Student: The target is a DUF4314 domain-containing protein from Planctomycetaceae, and the binder is a nanobody.

Target sequence: MAGKTLTKLTAGTKVRVKDGTPLPEFPDTDCGGWTGEIMEHIGKKSSPRYVLQWDDNTVAQFDEEYIAQCEEKKLFHLMACFEAEELEVAE

Starting nanobody: QVQLQESGGGLVQAGGSLRLSCKASGILLSDYFTTWYRQAPGKERELVALISTGGRTATVDSVKGRFTISRDNVQNTVYLEMNNLKPEDTAVYYCNARDFFPPDDYWGQGTQVTVSS

Computed backbone of the complex, before any changes:
Amino acid sequence: MAGKTLTKLTAGTKVRVKDGTPLPEFPDTDCGGWTGEIMEHIGKKSSPRYVLQWDDNTVAQFDEEYIAQCEEKKLFHLMACFEAEELEVAE
Amino acid sequence: QVQLQESGGGLVQAGGSLRLSCKASGILLSDYFTTWYRQAPGKERELVALISTGGRTATVDSVKGRFTISRDNVQNTVYLEMNNLKPEDTAVYYCNARDFFPPDDYWGQGTQVTVSS
């Protein structure tokens, strides 16, 4: 679909990752269904991104190996960055 | 080259106050999520407070109401105002600046806070 109009996700909006979405930097991990809250919009207009903070339910499933892998990759395990089309509004 | 320099630590009596500073060069902190972490001897490093690029703040429950994070964009400095300090706040405090796309971060070398009873 050419010319899509992105719904701007505002800070505080609760979101869920759409099914079939690979976790950034972890291509073998499907993070579909993971939930969190938008912290803010970042990135350039040509490649807009949203930083979200994972909620407690999502963080509870992270083990020590995953957290260590995040640190190795310079990722913050409590937050992640997605494009708008990878997210949907949750309750 | 990017450099984060923490300052303002020291020895203080319980109930006292300190203000930590994290001054950056080589980057603008307004472009990063800036986080204060602390690490006590024998414990894992833990998040204390953060401030987003847009100025949104969060603190962990154990310091809520006692610690406040803020940013001065003119001085390119993030502060941690610490009040009503307790011995359990004793730790090395580290400043971290984080970018999410592409992922990257920078760390300071830390400043010691010691709270005596």
């Amino acid at each position: 679909m050419a010319g899509k109009t992105l719904t701007k996700l505002t800070a505080g909006t609760k979101v869920r990752v759409k099914d079939g979405t690979p976790l950034p930097e972890f291509p073998d991990t499907d993070c579909g269904g993971w939930t969190g809250e938008i912290m803010e919009h970042i990135g350039k207009k040509s490649s807009p991104r949203y930083v979200l903070q994972w909620d407690d339910n999502t963080v509870a499933q992270f083990d020590e190996e995953y957290i260590a892998q995040c640190e190795e990759k310079k990722l913050f395990h409590l937050m992640a960055c997605f494009e708008a089309e990878e997210l949907e509004v949750a309750e | 080259q990017v450099q984060l320099q923490e300052s303002g630590g020291g020895l203080v009596q319980a109930g006292g106050s300190l203000r930590l500073s994290c001054k950056a060069s080589g980057i603008l902190l307004s472009d990063y999520f800036t986080t204060w972490y602390r690490q006590a001897p024998g414990k894992e490093r833990e998040l204390v407070a953060l401030i987003s690029t847009g100025g949104r703040t969060a603190t962990v429950d154990s310091v809520k109401g006692r610690f406040t994070i803020s940013r001065d964009n003119v001085q390119n400095t993030v502060y941690l105002e610490m009040n009503n300090l307790k011995p359990e706040d004793t730790a090395v405090y580290y400043c971290n600046a984080r970018d999410f796309f592409p992922p990257d971060d920078y760390w300071g070398q830390g400043t010691q806070v010691t709270v005596s009873s």

Where do they meet?

Tutor: On a hydrophobic patch around target V51, F76 and M79, bordered by charged E40, E71 and K74. Every structure and binding effect here is computed, not measured. Numbering is sequential along each chain, not an antibody scheme. Each variant is built on the best design so far, the template.

Student: Take S52I and P103Y. In the nanobody's CDR2, S52 hydrogen-bonds to target E40; in CDR3, P103 rests against target L75. Are these substitutions bad news for binding?

Tutor: Yes, the prediction is far worse. No reliable pose emerges; lost hydrogen bonding or added bulk may be responsible.

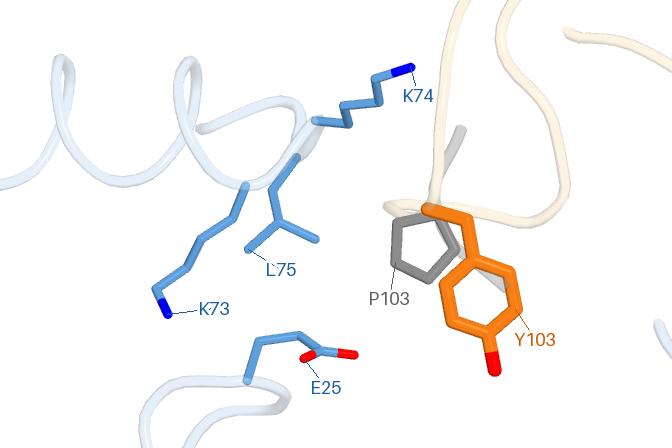
P103Y laid onto the template's pose, with the old side chain gray, the new orange, and target E25, K74 and L75 blue. These views use one predicted model apiece and draw its polar contacts as dashes; the discussion ignores those that don't recur across predictions.

Student: With T53S and R98Q, is binding tighter or looser? T53 hydrogen-bonds to target E40, while R98 bonds to target K74's backbone and touches F76.

Tutor: Looser, by prediction. The pose is uncertain, but glutamine may lack arginine's reach.

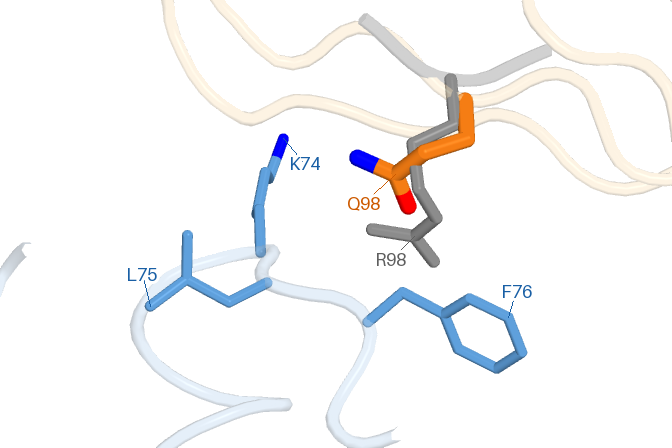
R98Q beside target K74, L75 and F76.

Student: Rank T53S with D104Y against the template. T53 bonds to target E40, and D104 forms a salt bridge with target K74.

Tutor: The template is predicted stronger. The variant has no dependable pose, so either substitution could be responsible.

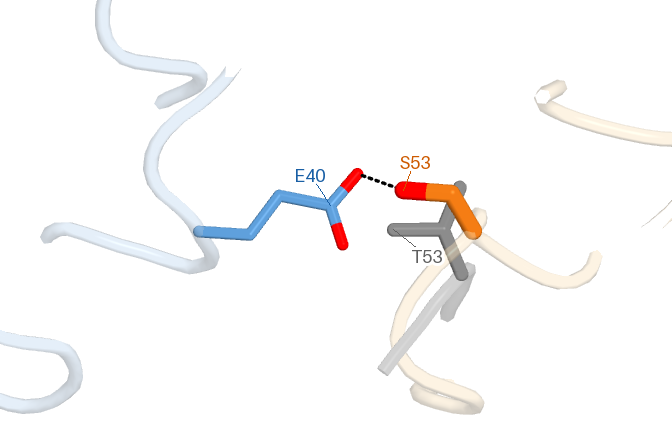
T53S beside target E40.

Student: Are G54F and P103A bad news? G54's backbone bonds to target E40, and P103 touches target L75.

Tutor: Yes, predicted binding is much weaker. The pose is unresolved; perhaps phenylalanine fits this turn poorly, or losing proline loosens CDR3.

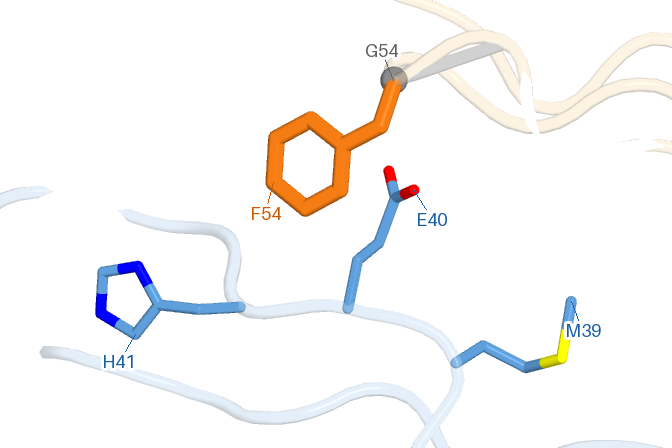
G54F laid onto the template's pose near target M39, E40 and H41.

Student: Do T35L and L50V tighten or loosen binding? T35 in CDR1 has no steady contact; L50 in CDR2 meets target M79.

Tutor: They tighten it greatly in the prediction, making this the template. Both new side chains meet target F76. Binder Y37 gains a hydrogen bond to target E71, and A58 meets target Q53, though D104's salt bridge is among the losses. Together, the substitutions may fit the hydrophobic patch better.

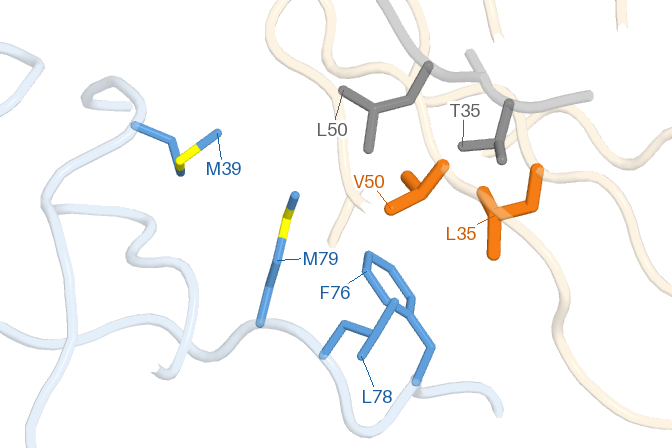
L50V and T35L near target F76, L78 and M79.

Student: How do R56V and T59L rank? R56 lies against target M39 and bonds to its backbone; T59 grazes target L78.

Tutor: The template is predicted far stronger. V56 only brushes target M39 and E40, L59 finds no steady partner, and the pose shifts, separating binder Y37 from target E71. Arginine may help hold the orientation.

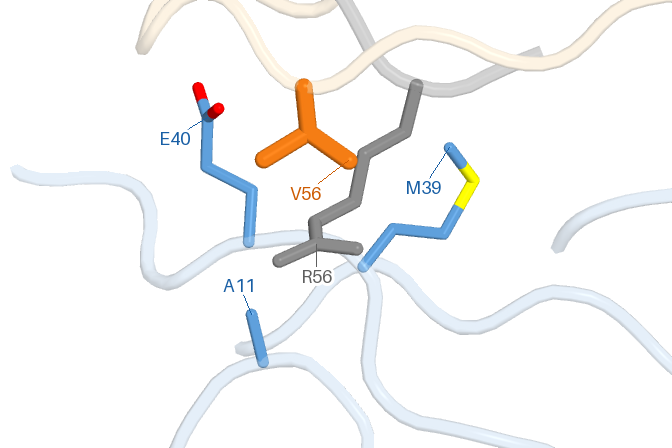
R56V near target A11, M39 and E40.

Student: Is S52D with F100Y bad news? S52 bonds to target E40; F100 in CDR3 sits among target V51, F76, M79, A80 and C81.

Tutor: Yes, the prediction is far worse, with no settled pose. Aspartate plausibly repels target E40.

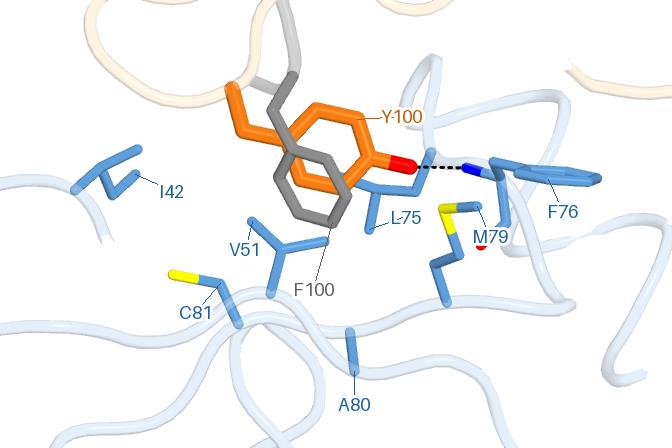
F100Y among target V51, F76 and M79.

Student: Is F100Y with R56L tighter or looser? F100 occupies that same patch, and R56 holds target M39.

Tutor: Much looser, as modelled, and the placement is unreliable. Leucine cannot make arginine's side-chain hydrogen bond, which may matter.

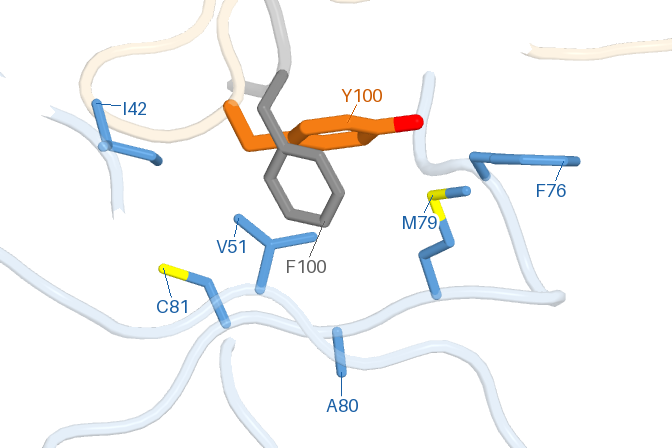
F100Y near target I42, V51 and C81.

Student: Rank T57Y, T59S and R98A together. T57 skims target M39 and Q53, T59 skims target L78, and R98 bonds to target K74's backbone.

Tutor: The template is expected to bind far more strongly. No trustworthy pose appears; losing R98's bond is one possible cause.

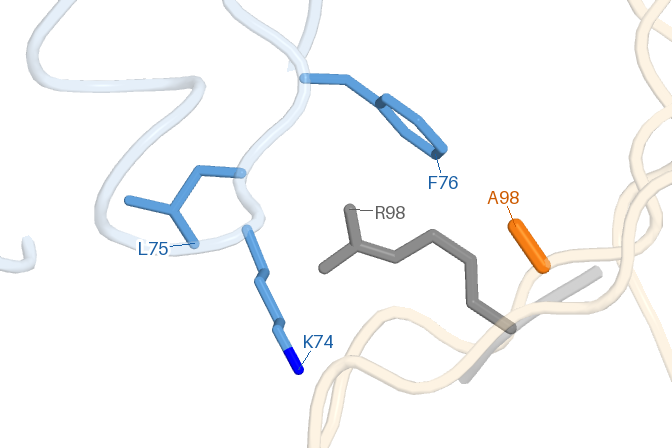
R98A beside target K74, L75 and F76.

Student: Are L35S and F100Y bad news? L35 touches target F76, and F100 covers the hydrophobic patch.

Tutor: No, good news: predicted binding improves, and this becomes the template. S35 keeps target F76, which binder F33 and Y37 now also reach. Y100 meets target I42, V51, M79 and C81. Smaller serine may let the rings settle, so tyrosine's effect seems to depend on its company.

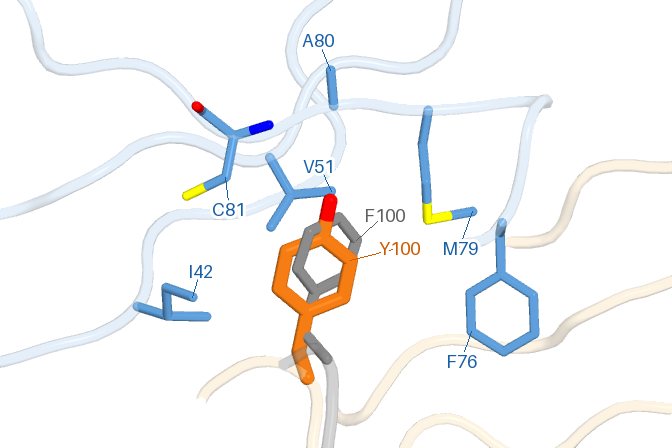
F100Y among target I42, V51, M79 and C81.

Student: Tighter or looser with T59L and D105E? T59 grazes target L78; D105 in CDR3 forms a salt bridge with target K74.

Tutor: Neither; predicted binding is about equal, and the template stays. L59 still only grazes. E105 touches target K74 without the bridge, while binder R98 gains one to target E71, perhaps compensating.

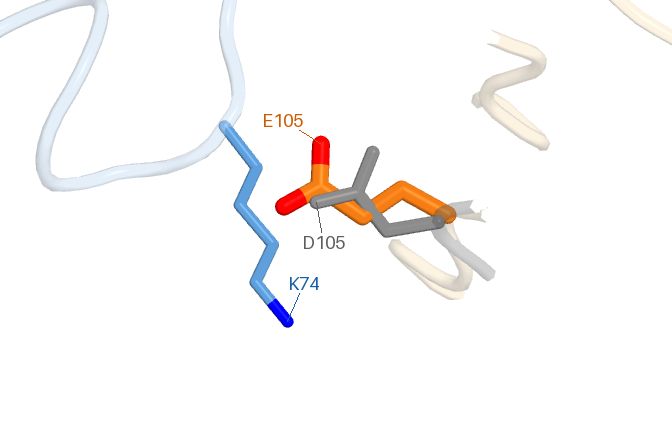
D105E beside target K74.

Student: Rank S52A, G54R and P103E. S52 touches target M39, both S52 and G54's backbone bond to target E40, and P103 touches target K74.

Tutor: The variant is predicted stronger and becomes the template. A52 makes only slight contact, and E103 nothing steady. R54 keeps the backbone bond, lies along target E40 and bonds to target H41. Binder T53 regains its backbone bond to target E40, R56 pairs with target E37, and F101 meets target R49. The richer polar network probably helps, though no substitution is isolated.

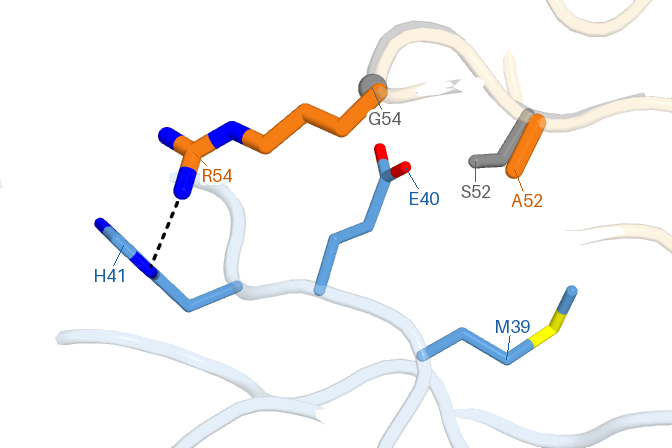
G54R and S52A beside target M39, E40 and H41.

Student: Are R54L, R98Y and D105L bad news? R54 bonds to target E40 and H41, R98 touches target K74 and F76, and D105 pairs with target K74.

Tutor: Yes, predicted binding falls sharply, leaving no clear pose. Leucines can replace neither the side-chain hydrogen bond nor the salt bridge, a likely cost.

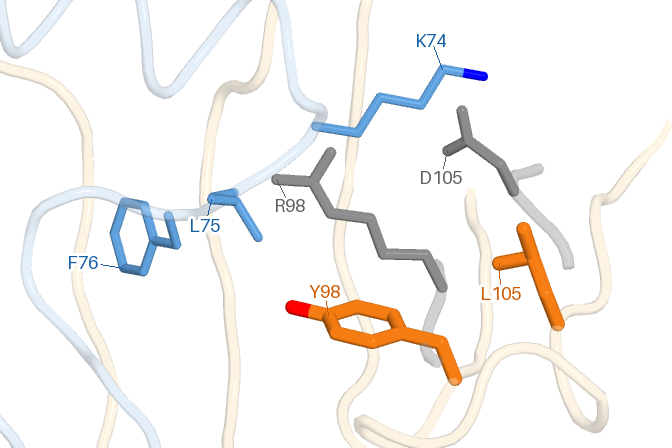
R98Y and D105L near target K74, L75 and F76.

Student: Do V50Y, R98S and P102Y tighten or loosen it? V50 touches target F76 and M79, R98 target K74 and F76, and P102 target K74.

Tutor: They are expected to loosen it greatly. The pose is uncertain; tyrosine may overfill valine's space.

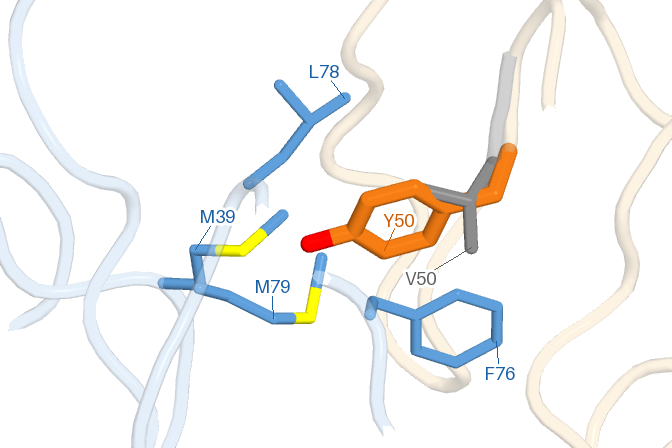
V50Y laid onto the template's pose near target F76, L78 and M79.

Student: Rank F33W with T53S. F33 in CDR1 contacts target E40, V51, F76 and M79; T53 bonds to target E40 through backbone and side chain.

Tutor: The template is predicted much stronger. W33 keeps those partners, adds target M39 and bonds to E40, but binder S53 and T57 lose backbone bonds to target E40 and Q53, respectively. The larger ring may displace CDR2, or serine may support it less well.

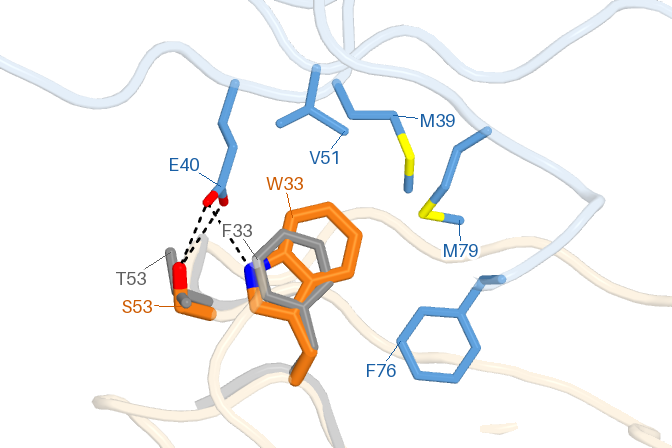
F33W and T53S near target M39, E40, V51 and F76.

Student: Are S35K and F101L bad news? S35 touches target F76; F101 in CDR3 contacts target I42, R49 and C81.

Tutor: Yes, the prediction is far worse, without a convincing pose. Burying lysine could be costly, as could losing the ring.

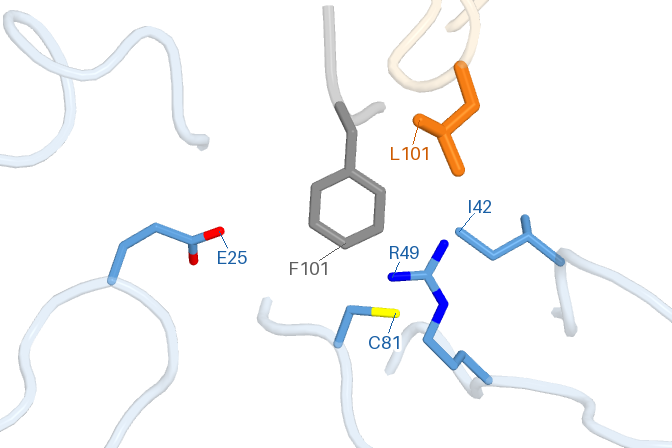
F101L laid onto the template's pose near target I42, R49 and C81.

Student: Tighter or looser with R54H and Y100W? R54 holds target E40 and H41; Y100 meets target V51, M79 and C81.

Tutor: Looser, by prediction. H54 bonds to target E40 but not H41. W100 adds target I42 and A80, while binder F101 loses target C81. The losses may outweigh the wider contact.

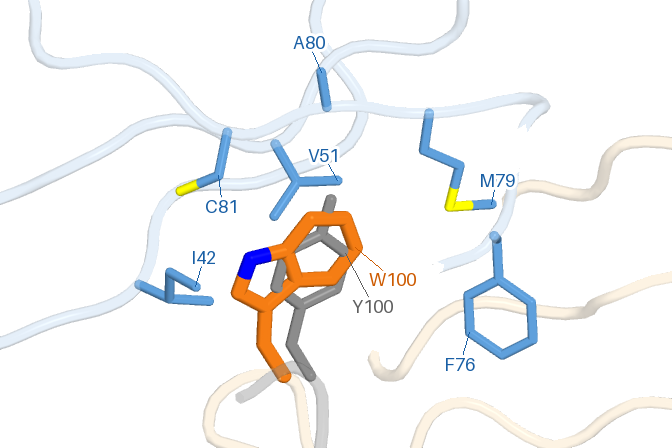
Y100W among target I42, V51, A80 and C81.

Student: Rank F33L with D105P. F33 spans target E40 and the hydrophobic patch; D105 pairs with target K74.

Tutor: The template's predicted binding is far stronger. The variant cannot be placed reliably; it gives up a ring and a charge, and proline may distort CDR3.

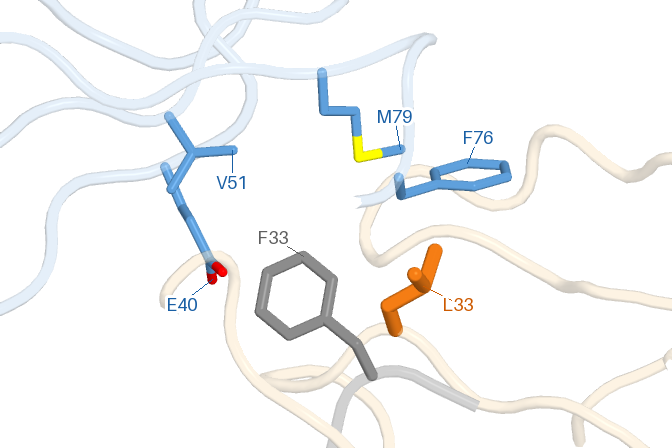
F33L near target E40, V51, F76 and M79.

Student: Are S35T and Y100F bad news? S35 touches target F76, and Y100 target V51, M79 and C81.

Tutor: Yes, predicted binding is much weaker, with no firm pose. Both restore starting residues, and the contacts don't explain so large a drop.

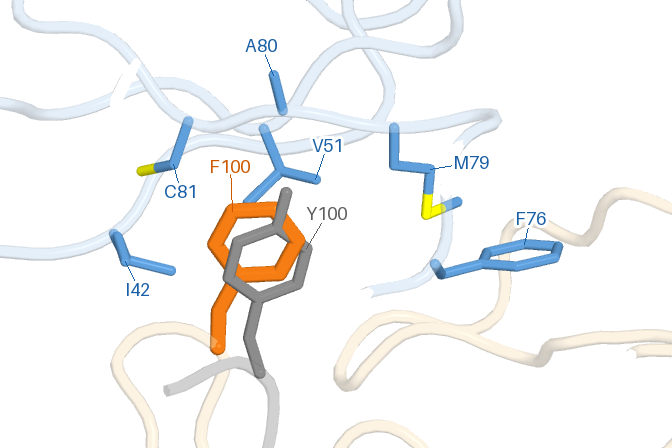
Y100F among target V51, M79 and C81.

Student: Which design is best overall?

Tutor: The one carrying T35S, L50V, S52A, G54R, F100Y and P103E. It has a confidently modelled interface and is predicted to bind far better than the start.

Its sequence: QVQLQESGGGLVQAGGSLRLSCKASGILLSDYFTSWYRQAPGKERELVAVIATRGRTATVDSVKGRFTISRDNVQNTVYLEMNNLKPEDTAVYYCNARDYFPEDDYWGQGTQVTVSS

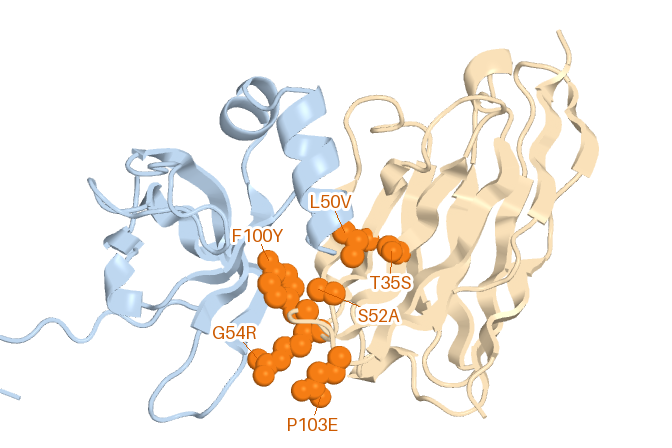
The whole final complex, target pale blue and binder pale orange, with side chains changed from the start as orange spheres.

Student: What does this target want from a binder?

Tutor: The predictions favor aromatic binder residues F33, Y100 and F101 over the hydrophobic patch, with compact S35 and V50 against target F76 and framework L47 alongside. Around that core they favor polar partners: binder T53 and R54 for target E40, R54 also for target H41, R56 for target E37, Y37 for target E71, and R98 and D105 for target K74. Binder position 52 seems to suit a small side chain.

They disfavor variants with bulk or negative charge at binder position 52, tyrosine at 50, lysine at 35, serine at 53, tryptophan at 100, or replacements for F33, R56 or R98. Because the substitutions come in groups, each preference is an inference, and the safest guide is to keep the favored neighbors together.